# A minibinder against a GDSL esterase/lipase

The target, a GDSL esterase/lipase from Triticinae or possibly one domain of it, has this sequence: MQDLYMMGARKIGIINVGLSGCIPMVRAHDATGACNDGTNELAAGFNGALESFLADLAPRLPGLACSLADGFAHRQALIADPQAQGFVNATSACCGSGRLGGEARCLPTSNLCGDRDGYVYWDWVHATQRAAEMAAEAFFHDPAQFTMPLTFKQLAEK

The starting design is a 74-residue minibinder: MDYDIRLFGVAVIPPLPDGEPLVVIEFFLGFRDKADPDGEFEKPPPLPFPTEDSPVITFVVEDDDVDMTFPRSR

All structures and binding effects described here come from computation, and none is a laboratory measurement.

## The binding site

The target presents an exposed strand, K11 to I15, among hydrophobic helical surfaces. The binder's second strand pairs with it through backbone hydrogen bonds from V23, I25 and F27. On one side, binder F27, L29 and F31 cover a surface that includes target V17, M25, F46 and L50. On the other, binder L47, P48 and F49 lie against the target helix running from A132 to F140. Each mutant is built on, and compared with, the best design so far, called the current lead.

## The tail and the two strands

The first mutation is F to L at position 70, a residue of the binder's tail with no consistent target contact. The predicted affinity about equals that of the current lead, and the mutation is not kept. L70 is just as detached, so size probably matters little here in this pose.

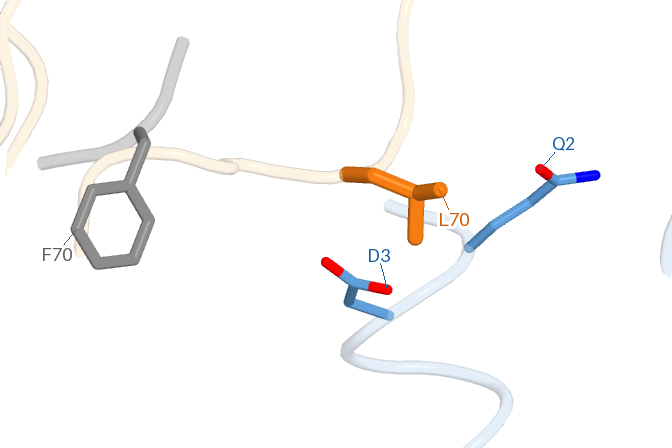
F to L at position 70 near target Q2 and D3, with the old binder laid onto the new pose, the old side chain gray, the new one orange and target residues blue. The close-ups each come from a single predicted structure, whose polar contacts are dashed; the text counts only contacts that most of the models share.

The next mutant combines L to Y at position 16, which has no regular target partner, with F to S at position 27, whose ring rests on target I14, F46 and L50. Predicted affinity falls. Y16 reaches target A156, while S27 retains the strand pairing, adds a hydrogen bond to the backbone of target I15 and lies by N16 and V17. The hydrophobic contacts of the ring are gone, a plausible cost, though either mutation could contribute.

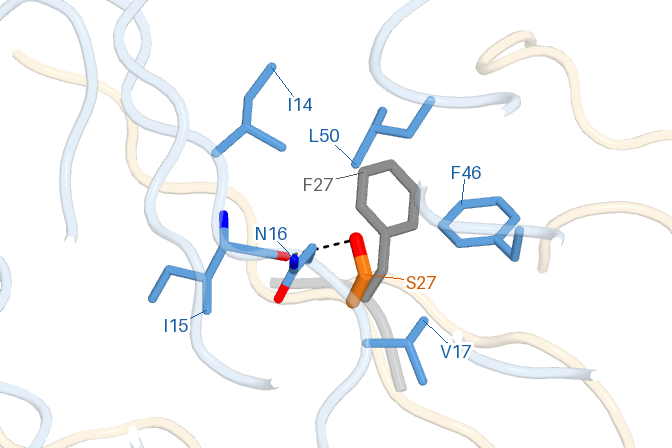
F to S at position 27, with target I14 to V17, F46 and L50.

F to L at position 27 replaces the same ring, together with K to R at position 43, whose backbone bonds to target H126. The pair leaves the design a weaker binder in prediction. R43 preserves the bond, and L27 still meets target F46 and L50 but not I14. Leucine may fill the space less well, although the arginine is not tested separately.

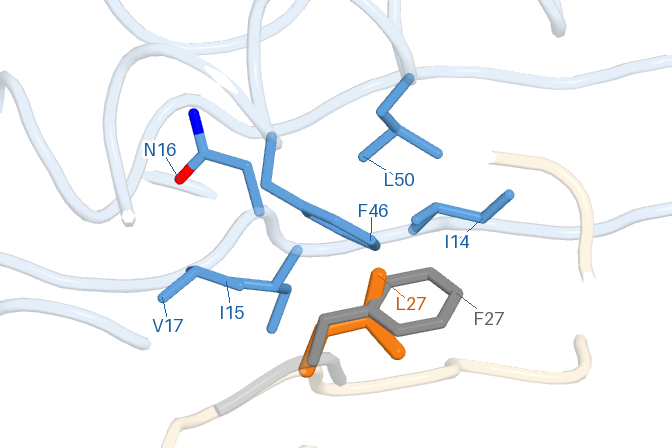
F to L at position 27, with target I14 to V17, F46 and L50.

L to F at position 7 enlarges a first-strand residue that touches target F46. The modelled interaction is essentially unaffected, and the lead stands. F7 extends to target V17 and L42, and binder V61 also meets F46. The site seems to have room for a ring without rewarding it.

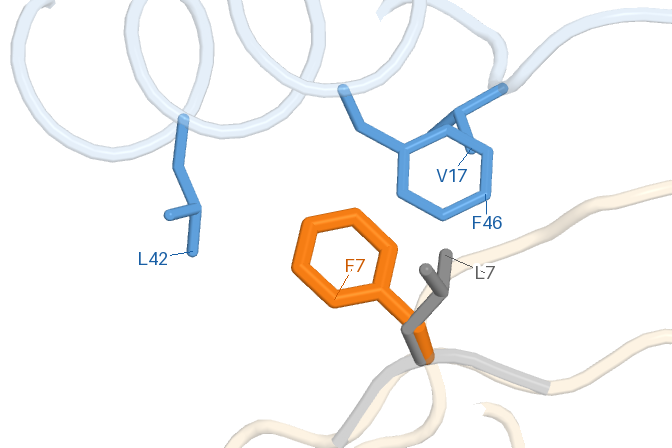
L to F at position 7, with target V17, L42 and F46.

F to K at position 27, again replacing the ring against target I14, F46 and L50, comes with E to M at position 42, beside target W124 and V125. The computed affinity roughly matches that of the current lead, which is retained. K27 keeps the strand pairing and touches F46, while M42 adds target M25. Lysine's long aliphatic stem may partly substitute for the ring, or methionine may offset a loss.

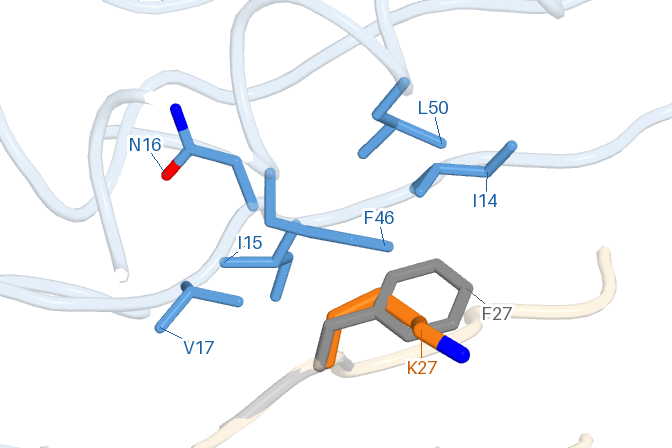
F to K at position 27, with target I14 to V17, F46 and L50.

F to L at position 28 alters a second-strand residue that only grazes target V17. Expected affinity drops. L28 grazes V17 too, so the contacts offer no explanation, though the ring might support the binder's own fold.

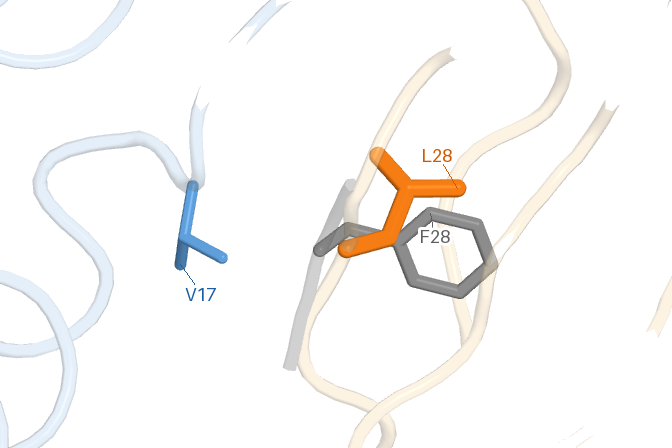
F to L at position 28, with target V17.

## The loops and the paired strand

D to G at position 64 and P to R at position 71 change two loop residues with no lasting hold on the target. They make the design a stronger predicted binder, and this mutant becomes the current lead. G64 stays clear of the target, but R71 reaches target D3. Elsewhere, binder L16 gains target G8 and binder L22 loses I12. Arginine suits an acidic neighbour and glycine may let the loop settle differently, but neither can be credited alone.

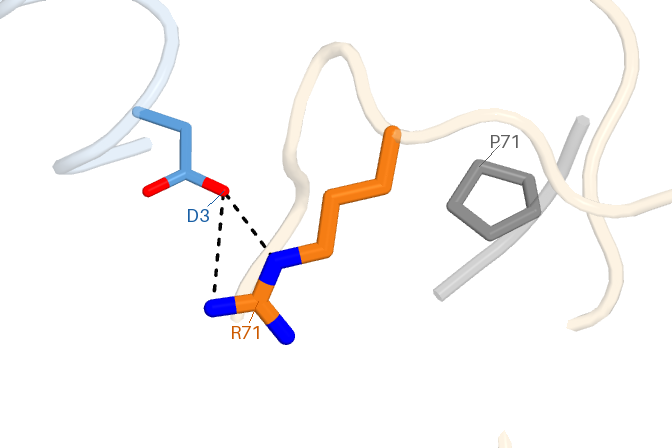
P to R at position 71 beside target D3, with the old binder laid onto the new pose.

P to W at position 21, which brushes target K11, is paired with M to Y at position 68, in light contact with target M1 and L4. The predicted interaction suffers. W21 is no more engaged than the proline, and Y68 has no stable partner. Binder E20 gains a salt bridge to target K11, but binder L16 leaves target M7, G8 and A9. Losing the proline may reshape this loop, while the added bulk finds little to cover.

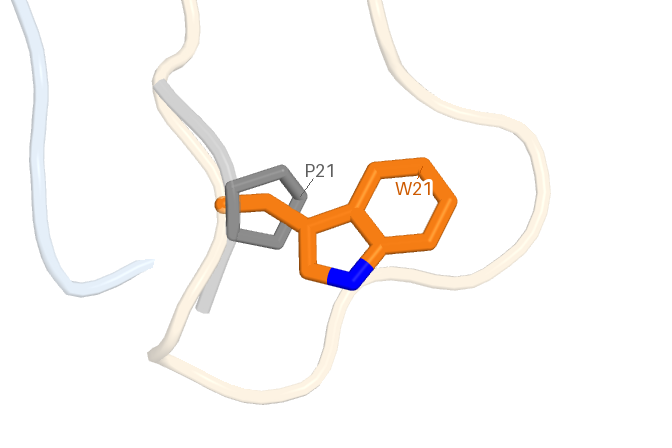
P to W at position 21, with no target residue close enough to be drawn.

F to S at position 27 now appears alone, removing the ring from target I14, F46 and L50. The predicted affinity trails that of the current lead. S27 again adds a hydrogen bond to the backbone of target I15 and sits by N16 and V17. With the mutation isolated, the likely reading is that a small polar group cannot make up for uncovering this hydrophobic patch.

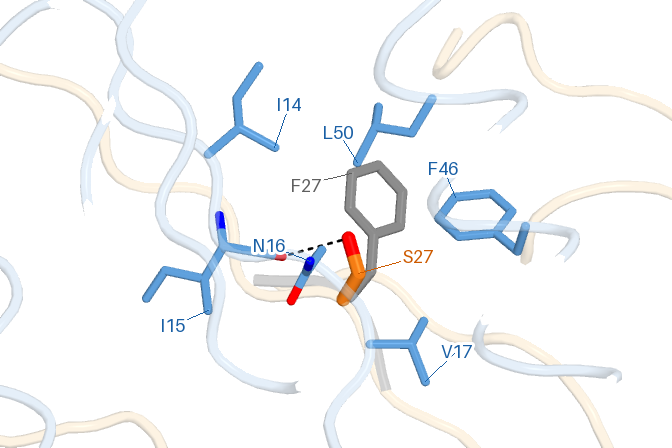
F to S at position 27, with target I14 to V17, F46 and L50.

## The C-terminal loop

V to P at position 66 changes a residue lying against target F46 and F53. Computed affinity rises, and the proline is carried forward. P66 keeps both partners and adds target A49 and L50. Its compact ring appears to fit this helical face, and its restricted backbone may hold the loop in place.

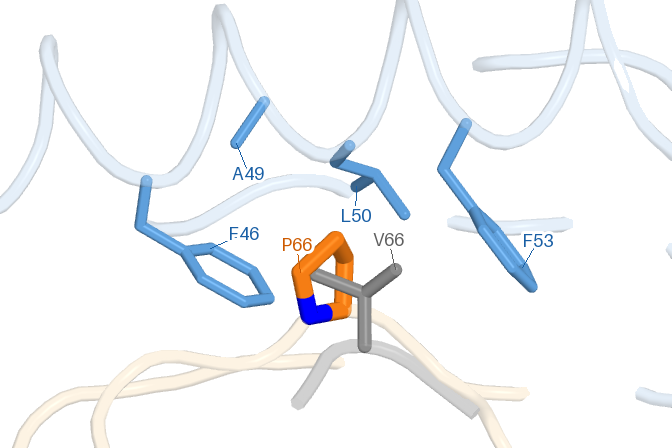
V to P at position 66, with target F46, A49, L50 and F53.

M to F at position 68, which skims target M1, accompanies F to L at position 70, which in the current lead touches target L4. Together they yield a stronger binder by prediction, and both are kept. F68 contacts target M1 and L4 and forms a backbone hydrogen bond with M1. L70 retains L4 and bonds through its backbone to target D3, while binder V23 also gains L4. The tail seems better seated on the target's N-terminus. The earlier neutral result for L70 came from a different background, so it does not establish F68 as the cause.

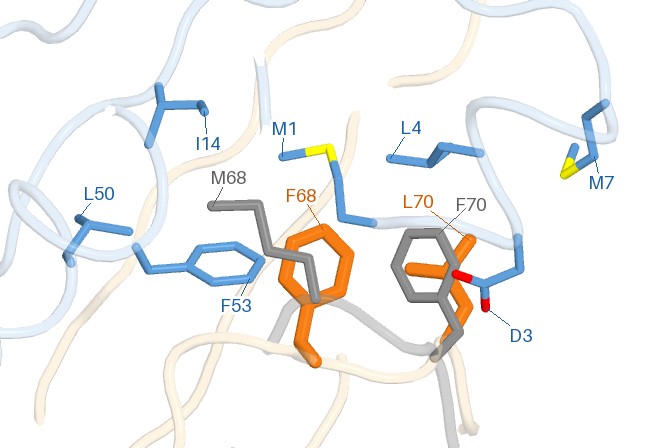
M to F at position 68 and F to L at position 70, with target M1, D3, L4, M7, I14, L50 and F53.

## The flanks of the paired strand

L to P at position 7, next to target F46, is combined with P to D at position 17, next to target G8. The modelled interaction weakens. P7 still touches F46, but D17 disengages, and binder P66 loses target F46 and A49. Proline lacks the amide hydrogen used in strand pairing and may distort the first strand, while aspartate may loosen the loop.

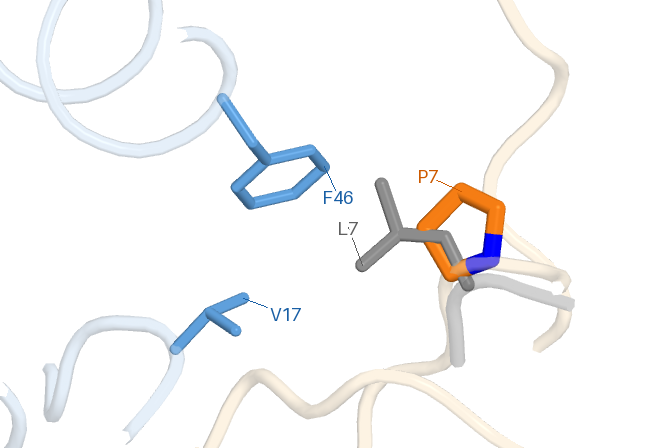
L to P at position 7, with target V17 and F46.

P to Q at position 17, again beside target G8, comes with L to F at position 47, which lies on target A132, A135 and F139. The predicted affinity falls far short of the current lead's. Q17 loses G8, F47 shifts to target I15, A136 and F140, and binder P48 leaves A132. The ring may be too large for leucine's shallow seat among the alanines, although the lost proline could share the blame.

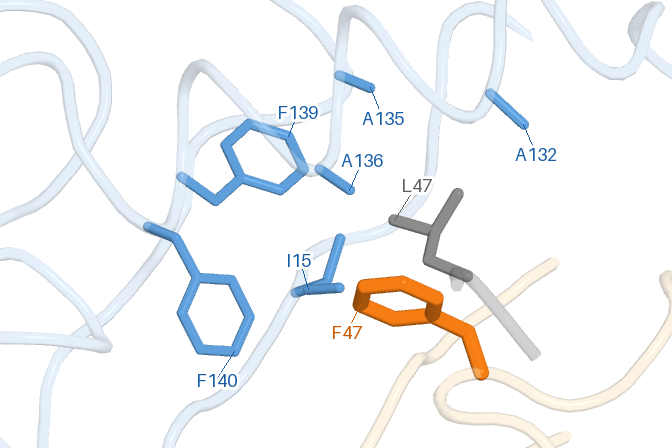
L to F at position 47, with target I15, A132, A135, A136, F139 and F140.

I to V at position 5 shortens a residue marginally in touch with target T39 and L42. Alongside it, E to H at position 20 replaces one that contacts target R10 and K11. Expected affinity declines. V5 grazes only L42, and H20 keeps both partners and the backbone bond to K11. Further away, binder F68 takes up target F46 as V61 and P66 lose it. Removing a negative charge beside basic residues is a possible cost, but the mutations are not separated.

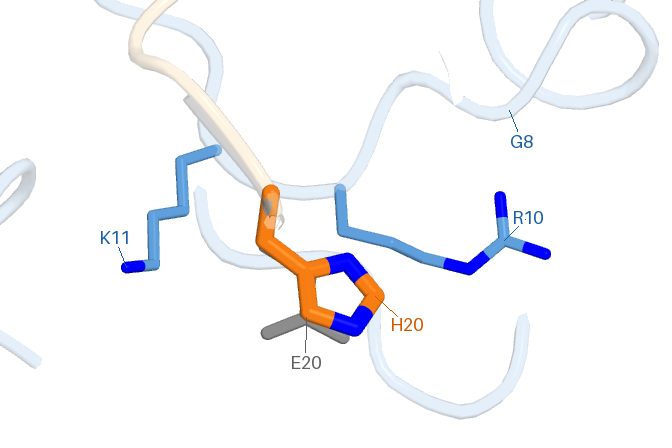
E to H at position 20, with target G8, R10 and K11.

L to K at position 7, against target F46, is joined by D to M at position 67, against target F53. The result is a weaker predicted binder. K7 holds on to F46 and M67 adds target M1, but binder P66 loses target A49 and L50. A charge beside the hydrophobic patch, or displacement of the proline by its new neighbour, could account for this.

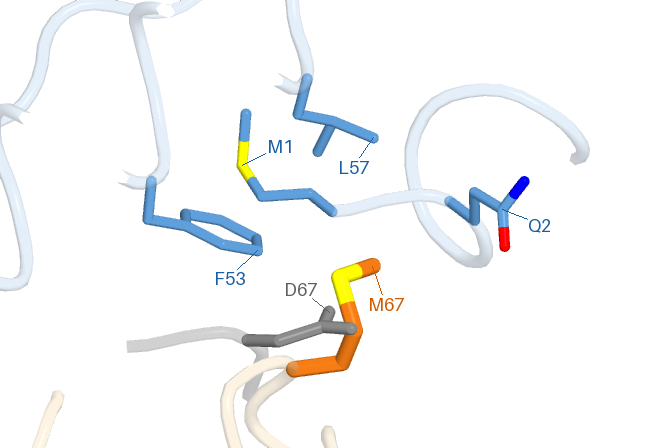
D to M at position 67, with target M1, Q2, F53 and L57.

V to L at position 23 changes a residue that touches target L4 and pairs with K11 and G13, while P to A at position 66 replaces the ring on target F46, A49, L50 and F53. The computed interaction suffers greatly. L23 preserves the valine's contacts, but A66 has only a faint contact with F53, and binder L16 leaves target M7 and G8. Uncovering the helix is a likely cost, and leucine, which favors strands less than valine, may add to it.

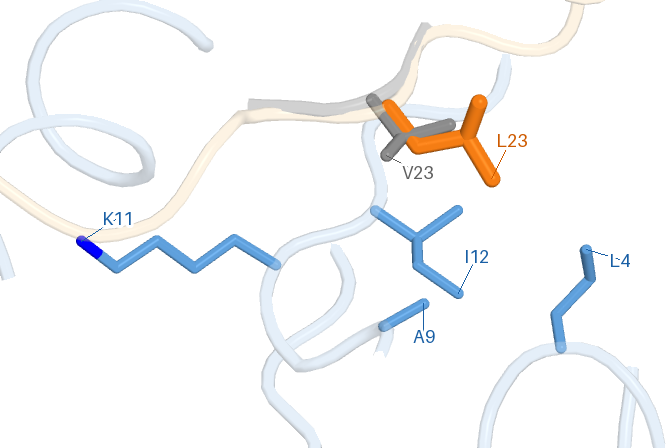
V to L at position 23, with target L4, A9, K11 and I12.

## The resulting interface

The best design carries D to G at position 64, V to P at 66, M to F at 68, F to L at 70 and P to R at 71. It is predicted to bind far better than the starting design, with a confidently modelled interface, although the contact between binder R71 and target D3 does not persist.

Its sequence is: MDYDIRLFGVAVIPPLPDGEPLVVIEFFLGFRDKADPDGEFEKPPPLPFPTEDSPVITFVVEDGDPDFTLRRSR

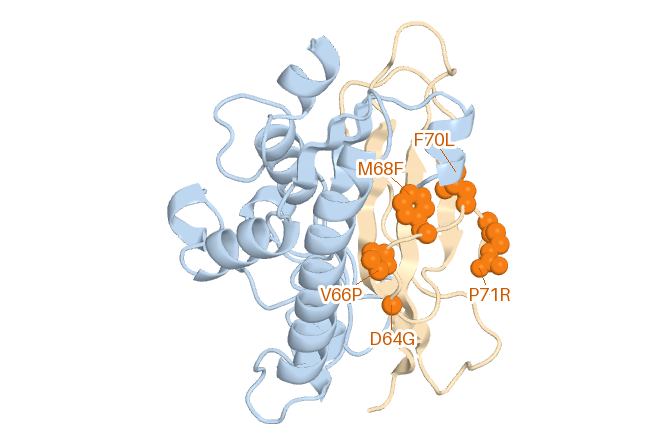
The whole final complex, with the target pale blue, the binder pale orange and side chains that differ from the start as orange spheres.

## What the target wants from a binder

The predictions favor a strand paired with target K11, G13 and I15 through binder positions 23, 25 and 27, with hydrophobic side chains on either side. Phenylalanine at 27 covers target I14, F46 and L50, and no replacement tried improves on it. Leucine or phenylalanine serves at 7. Binder L22, L29, F31 and F49 make extensive contacts but are never varied.

The predicted gains all come from the binder's C-terminal loop. Proline at 66, against the target helix bearing F46 and F53, is the only gain traced to a single mutation. Phenylalanine at 68 with leucine at 70 suits the target's N-terminus, and glycine at 64 with arginine at 71 is also favored as a pair.

The clearest changes to avoid are serine at 27 and leucine at 28, each unfavorable alone. Evidence from paired mutations also argues, less firmly, for keeping the prolines at 17, 21 and 66, the glutamate at 20, the valine at 23 and the leucine at 47, and against proline or lysine at 7.